# Editing a minibinder against PX domain containing 1

The starting design is a 77-residue minibinder with four strands and two helices, set against a largely hydrophobic surface of its target, PX domain containing 1. Every structure and binding effect here is a computer prediction, not a measurement.

Target sequence: MASAVFEGTSLVNMFVRGCWVNGIRRLIVSRRGDEEEFFEIRTEWSDRSVLYLHRSFADLGRLCKRLRDAFPEDRSELARTPLRQGLLAIKGAHDIETRLNEVEKLLETVISMPLFQV

Starting binder sequence: MSSKILLKIEEEISPNIKKEMILYEDGKLSLVRNKNGKVSEAVFEIVSFGDFAIFLKLFGKDVSKEEVRKVAEKLNQ

Co-folded model of the target and the binder:
């Protein structure tokens, strides 16, 4: 940091305004050129900066499952999400819109858990 | 836990409910809730700063710019 750090500088807080599914990417995941489908997730921060990450449906499914298993009192919305059926539907689906809709629902479920929101 | 803590944030929602998010230097991230003495925990592995953003959004608490910078440097955003 070129500027001097004043005591007040660390008082500017950061938070994530939201996370959304931006689209689907096919990324090469092996030296043989095998491709895997990833969902591009857009994160927007309080200063309006934007960062992207890439996660498979399986990654997001594992996230949801671990939250559901660890916090059973909050699982009413998570328990109603058929993670195994959703994963199978996405693997067999030819319709990109259907896959995007399912991942958006999963992401929204994860980030909207009431007991971690105040 | 063998790994050092990179970041720990916590919030007391009410006298009986406390939540914590702990990020370790090895990339483990722990979400902990203590409700009326009952402790629940979920542990995740994260590899990028974008992963951290998802969990920070889930947790719902502000962090300082210094904390964000420290995490970003460690996780290679």
């Amino acid at each position: 940091m070129a500027s001097a750090v004043f005591e007040g500088t660390s008082l500017v807080n950061m938070f994530v305004r939201g996370c959304w599914v931006n689209g689907i990417r096919r990324l090469i995941v092996s030296r043989r050129g095998d491709e895997e489908e990833f969902f591009e997730i857009r994160t927007e921060w309080s200063d309006r900066s934007v960062l992207y990450l890439h996660r498979s449906f399986a990654d997001l499914g594992r996230l949801c499952k671990r939250l559901r298993d660890a916090f059973p009192e909050d699982r009413s919305e998570l328990a109603r999400t058929p993670l195994r059926q959703g994963l199978l539907a996405i693997k067999g689906a030819h319709d990109i819109e259907t896959r995007l809709n399912e991942v958006e629902k999963l992401l929204e479920t994860v980030i909207s858990m009431p007991l971690f929101q105040v | 836990m063998s790994s050092k803590i990179l970041l720990k944030i916590e919030e007391e929602i009410s006298p009986n409910i406390k939540k914590e998010m702990i990020l370790y230097e090895d990339g483990k991230l722990s979400l902990v809730r203590n409700k009326n003495g009952k402790v629940s925990e979920a542990v995740f592995e994260i590899v990028s700063f974008g992963d951290f953003a998802i969990f920070l959004k889930l947790f719902g608490k502000d962090v300082s710019k210094e904390e964000v910078r420290k995490v970003a440097e460690k996780l290679n955003q």

The binder's first helix lies at the center of the interface. Its early turns gather around target Trp45, and its far end reaches target Val110, Ile111 and Phe116. The binder's strands cover target Phe71 and form salt bridges to target Glu73 and Asp74, while the loop between its helices pairs with the backbone of target Met14.

Each mutant is built from and compared with the working design, the best design up to that point.

## Ser40Met/Phe55Glu/Lys57Gln

Is Ser40Met/Phe55Glu/Lys57Gln a stronger binder, a weaker one or unchanged? It is predicted to be much weaker and is dropped.

Before the edits, binder Ser40 touches target Phe71, and binder Phe55 rests on target Leu63. Binder Lys57 lies along target Val16 and Ile111 and hydrogen-bonds to the backbone of target Arg17. The mutant cannot be placed reliably. Putting a charge against leucine and shortening the lysine are both plausible costs.

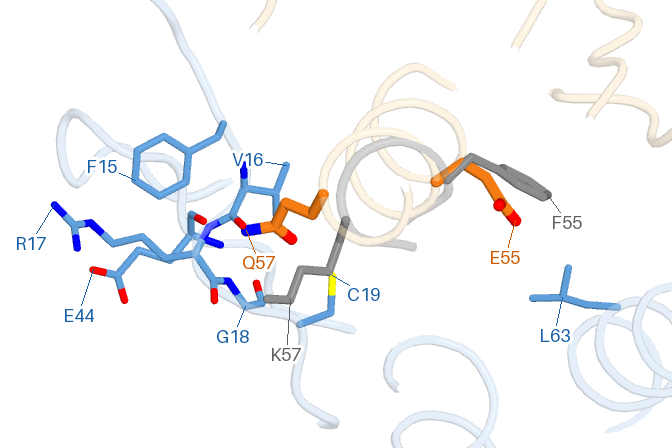
Lys57Gln and Phe55Glu overlaid on the starting pose near target Val16, Arg17 and Leu63, with old side chains gray, new ones orange and target residues blue. Each close-up shows one of several predicted models, with close polar atoms joined by dashes; only those that persist from model to model count as bonds in the text.

## Val63Ile/Ser64Pro

Would Val63Ile/Ser64Pro outcompete the working design? Yes, it is predicted to, and both edits carry forward.

In the binder's loop, Ile63 keeps valine's backbone hydrogen bond with target Met14, though not its packing there. Pro64, like serine, only grazes the target. Binder Val68 gains a contact with target Trp45, so the region may settle more snugly, but neither edit can be credited alone.

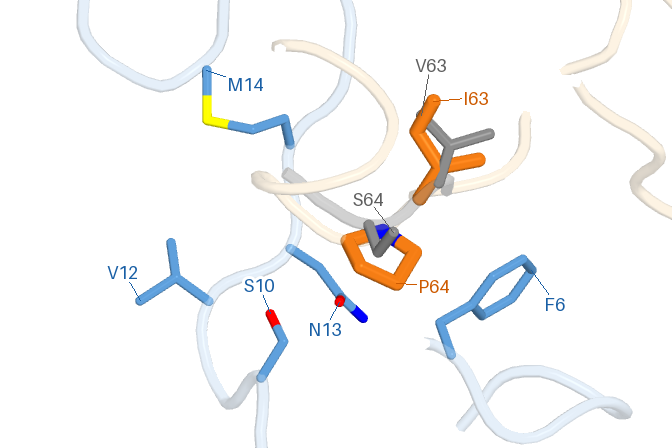
Val63Ile and Ser64Pro beside target Val12, Asn13 and Met14.

## Asn34Glu/Ser40Asn/Leu58Ile

What is the predicted effect of Asn34Glu/Ser40Asn/Leu58Ile on binding? Positive. All three join the working design.

On the binder's fourth strand, Asn40 stays against target Phe71 and adds a hydrogen bond to the backbone of target Ala70. In the first helix, Ile58 trades target Leu67 for Ile111 while keeping Val110 and Phe116. The amide's longer reach and isoleucine's different branching could each help. Binder position 34 has no lasting target contact before or after.

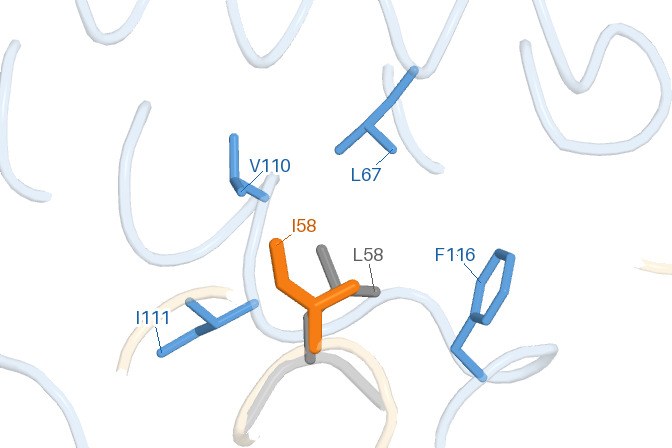
Leu58Ile among target Leu67, Val110, Ile111 and Phe116.

## Phe49Leu/Pro64Ala

What binding outcome is expected from Phe49Leu/Pro64Ala? Likely comparable to the working design, which stays as it is.

Leu49, in the binder's first helix, meets target Trp45 and Leu51 as phenylalanine does, suggesting that this patch does not require a ring. Binder Ala64 remains at the fringe of the interface.

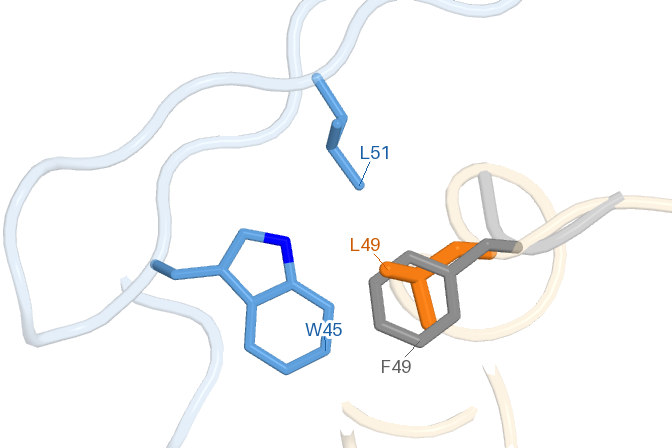
Phe49Leu next to target Trp45 and Leu51.

## Leu31Phe/Arg33Glu

Is Leu31Phe/Arg33Glu predicted to be an improvement? No, it is a step backward and is set aside.

On the binder's third strand, Arg33 forms salt bridges with target Glu73 and Asp74. Glutamate removes them and puts a negative charge near target Glu73, a likely penalty. Binder Phe31 reaches beyond target Phe116 to Leu67 and Phe71, yet binder Asn40 and Lys57 lose their hydrogen bonds to the target backbone. Added packing in one place need not mean a better overall fit.

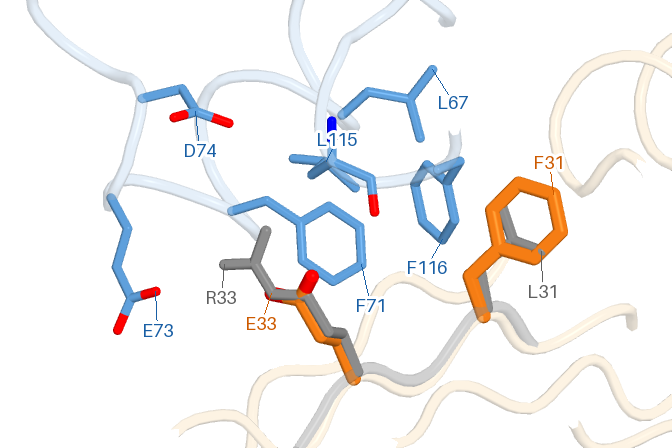
Arg33Glu and Leu31Phe near target Phe71, Glu73, Asp74 and Phe116.

## Glu41Asp/Ala42Leu/Asp51Asn

Does Glu41Asp/Ala42Leu/Asp51Asn bind more strongly, more weakly or about the same? Far more weakly, by prediction, so it is discarded.

In the working design, Glu41 and Ala42 skim the target helix around Ala70, and binder Asp51 forms a salt bridge with target Arg55. No dependable pose emerges for the mutant. Leucine may be too bulky where strand meets helix, and asparagine cannot keep the salt bridge, but this mutant cannot separate those effects.

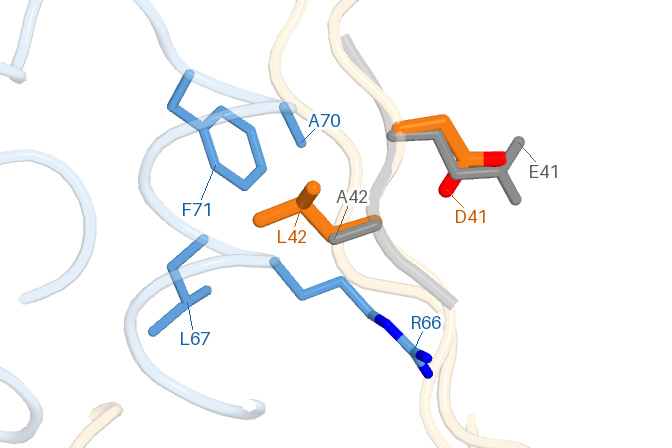
Ala42Leu and Glu41Asp overlaid on the working design's pose near target Arg66, Leu67, Ala70 and Phe71.

## Ile13Thr/Phe52His/Ile58Val

Would Ile13Thr/Phe52His/Ile58Val win a competition with the working design? No, it is expected to lose badly and is not kept.

Binder Thr13 still touches target Val118, and binder His52 still meets target Trp45, but both offer more polar surfaces to nonpolar partners. The shorter binder Val58 no longer reaches target Ile111. Elsewhere, binder Asp62 loses a hydrogen bond to target Asn13. Poorer hydrophobic packing may explain the drop, despite new contacts with target Glu73.

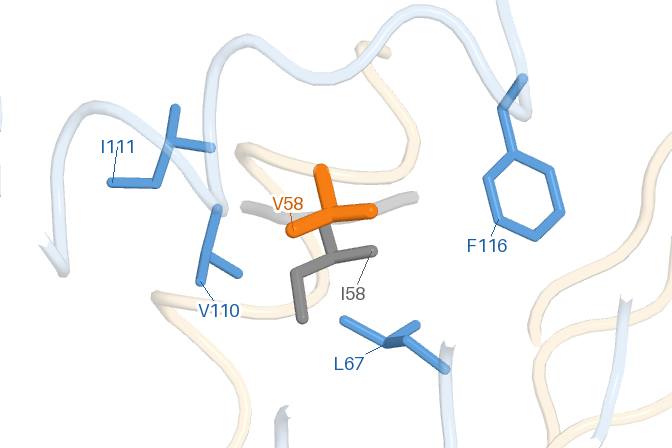
Ile58Val among target Leu67, Val110, Ile111 and Phe116.

## Phe44Tyr/Ile63Val

What verdict describes the computed effect of Phe44Tyr/Ile63Val? Neutral. Neither edit is adopted.

On the binder's fourth strand, Tyr44 keeps the ring's contacts with target Leu63, Arg66 and Leu67. Restoring valine at binder position 63 preserves the backbone bond with target Met14. Both conservative swaps appear to be accommodated.

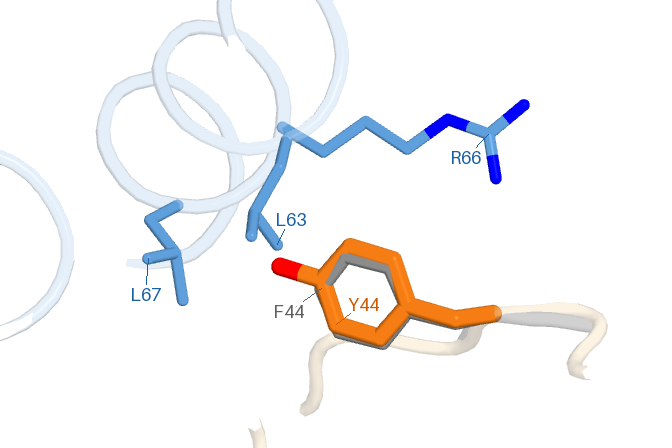
Phe44Tyr beside target Leu63, Arg66 and Leu67.

## Ile13Ala/Pro64Arg

How is Ile13Ala/Pro64Arg expected to bind? Probably about as well as the working design, which stands.

Alanine at position 13, on the binder's first strand, leaves only a glancing contact with target Val118. Binder Arg64 just brushes target Asn13, and binder Lys65 loses a backbone bond with target Val12. Both edited positions seem peripheral enough to accept quite different side chains.

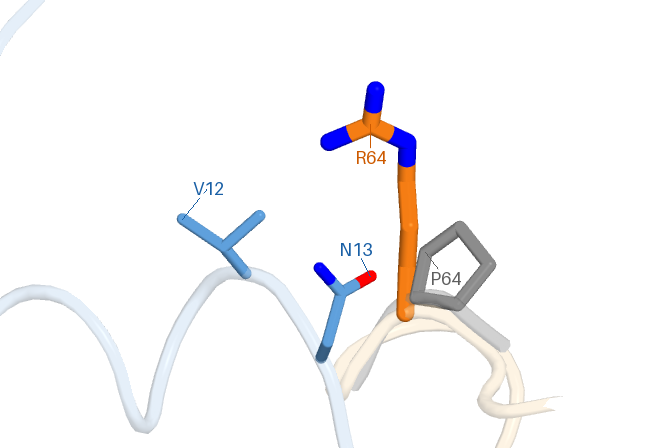
Pro64Arg near target Val12 and Asn13.

## Phe49Trp/Phe59Leu

Does Phe49Trp/Phe59Leu improve predicted binding? No, it is a large step backward and goes no further.

The edits sit at opposite ends of the binder's first helix. Trp49 retains the contacts with target Trp45 and Leu51, whereas Leu59 nearly loses touch with target Phe116. Giving up that aromatic pairing is a plausible cause, although tryptophan's bulk could also contribute.

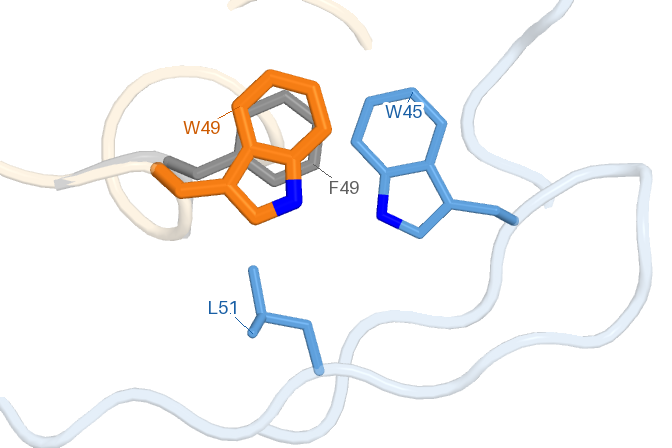
Phe49Trp next to target Trp45 and Leu51.

## Arg33Lys/Lys65Phe

Where does Arg33Lys/Lys65Phe belong: stronger, weaker or no change? The prediction is no change, so the working design remains.

Binder Lys33 loses arginine's salt bridge to target Glu73, but keeps the one to Asp74 and hydrogen-bonds to the backbone of target Leu115. Set beside the earlier glutamate mutant, this suggests that positive charge suits the site. In the binder's second helix, Phe65 preserves both the backbone bond with target Val12 and the contact with target Met14.

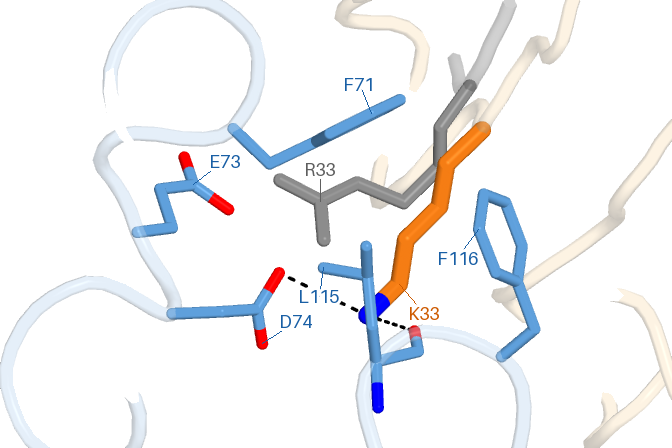
Arg33Lys near target Phe71, Glu73, Asp74 and Leu115.

## Asn40Trp/Asp62Phe

Could Asn40Trp/Asp62Phe outcompete the working design? No, it is predicted to lose and is left behind.

Binder Trp40 spreads over target Phe71, Pro72 and Glu73 but gives up the hydrogen bond to target Ala70. In the binder's loop, Phe62 stays against target Asn13 and Phe15 without aspartate's hydrogen bond. Binder Lys57 also loses its bond to target Arg17. The larger rings apparently fail to repay the lost polar interactions.

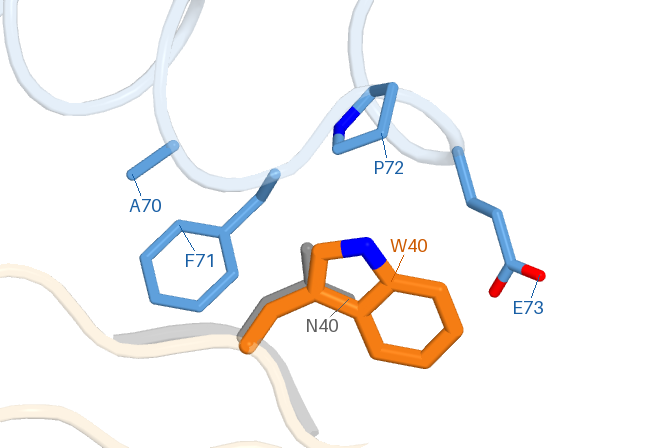
Asn40Trp beside target Ala70, Phe71, Pro72 and Glu73.

## Phe44Tyr/Ile63Leu

What is the modelled effect of Phe44Tyr/Ile63Leu? Negative. The pair is dropped.

Binder Tyr44 keeps target Leu63 and Arg66 but this time loses Leu67, while the binder's own Leu63 retains the backbone bond with target Met14. The neutral Phe44Tyr/Ile63Val mutant differs only at position 63, which implicates leucine, at least alongside tyrosine. The loop may prefer valine or isoleucine, which branch close to the backbone, though the contacts do not show why.

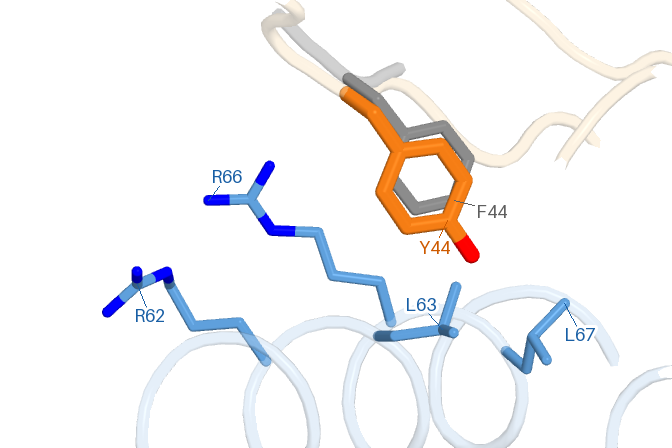
Phe44Tyr among target Arg62, Leu63, Arg66 and Leu67.

## Phe49Met/Asp51Asn

What is the expected outcome of Phe49Met/Asp51Asn? Binding is likely comparable, and the working design is retained.

Binder Met49 covers target Trp45 and Leu51, as phenylalanine and leucine do. Binder Asn51 loses the salt bridge with target Arg55, which therefore looks dispensable. That shifts suspicion for the Glu41Asp/Ala42Leu/Asp51Asn result toward its strand edits.

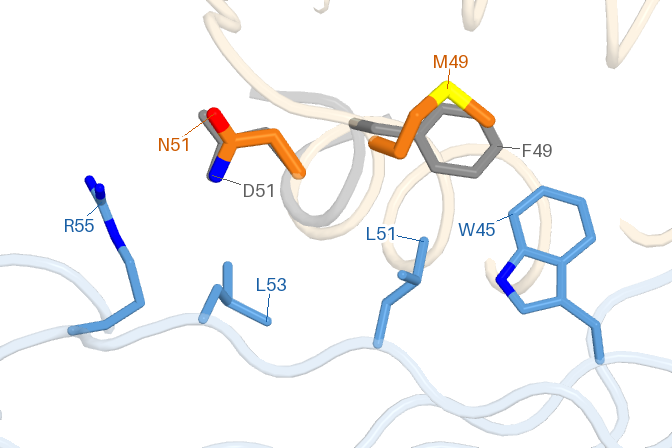
Phe49Met and Asp51Asn near target Trp45, Leu51, Leu53 and Arg55.

## Leu56Glu/Lys57Glu

Is Leu56Glu/Lys57Glu predicted to improve on the working design? No, it falls far behind and is rejected.

Binder Leu56 normally nestles against target Val16 and Trp45, while binder Lys57 combines nonpolar packing with its bond to the backbone of target Arg17. The mutant's placement is too uncertain to read contacts from. Glutamates would probably be costly to bury here, and their charged side chains cannot donate a hydrogen bond as lysine does.

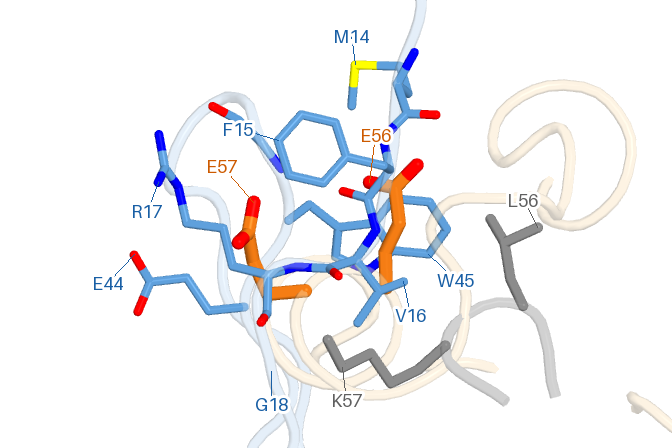
Lys57Glu and Leu56Glu overlaid on the working design's pose near target Val16, Arg17 and Trp45.

## Ile13Leu/Met21Phe

Is Ile13Leu/Met21Phe stronger, weaker or unchanged as a binder? Stronger, by prediction, and both edits are kept.

Binder Leu13 shifts its contact from target Val118 to Gln117. Position 21, on the binder's second strand, has no persistent target contact with either side chain. Target Glu73 gains contacts with binder Lys38 and Asn40 but loses its salt bridge to binder Arg33. These changes do not clearly explain the gain, though Phe21 might alter packing within the binder.

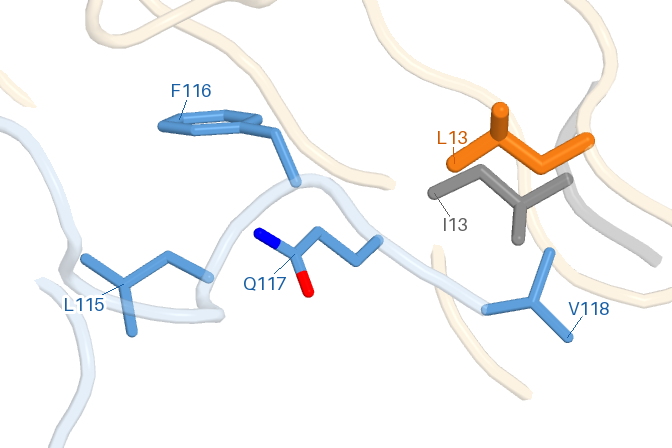
Ile13Leu beside target Leu115, Phe116, Gln117 and Val118.

## The final design and what the target favors

The best design combines Ile13Leu/Met21Phe/Asn34Glu/Ser40Asn/Leu58Ile/Val63Ile/Ser64Pro. It is predicted to bind far better than the starting design, with a confidently modelled interface.

Final binder sequence: MSSKILLKIEEELSPNIKKEFILYEDGKLSLVREKNGKVNEAVFEIVSFGDFAIFLKIFGKDIPKEEVRKVAEKLNQ

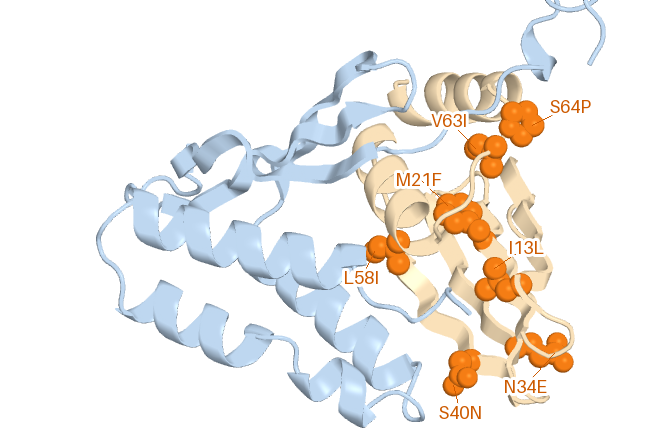
The whole final complex, with the target pale blue, the binder pale orange and side chains that differ from the start as orange spheres.

The predictions favor a hydrophobic face on the binder's first helix: Phe52 and Leu56 against target Trp45, Phe55 against target Leu63, and Ile58 and Phe59 around target Phe116. Binder Lys57 adds a long side chain that can bond to the target backbone. Position 49 accepts phenylalanine, leucine or methionine.

Around that center, they favor a positive charge at binder position 33, facing target Glu73 and Asp74, along with a hydrogen-bonding asparagine at 40, a small residue at 42 and an aromatic ring at 44. The binder's loop does best with Asp62 and with isoleucine or valine at 63, pairing with the backbone of target Met14. Binder position 64 and the salt bridge at 51 appear more forgiving.

Because edits come in groups, these individual preferences are inferences. The predictions argue chiefly against putting acidic, more polar or smaller side chains at the center of the helix face, reversing the charge at 33, crowding the fourth strand, and trading hydrogen bonds for bulk.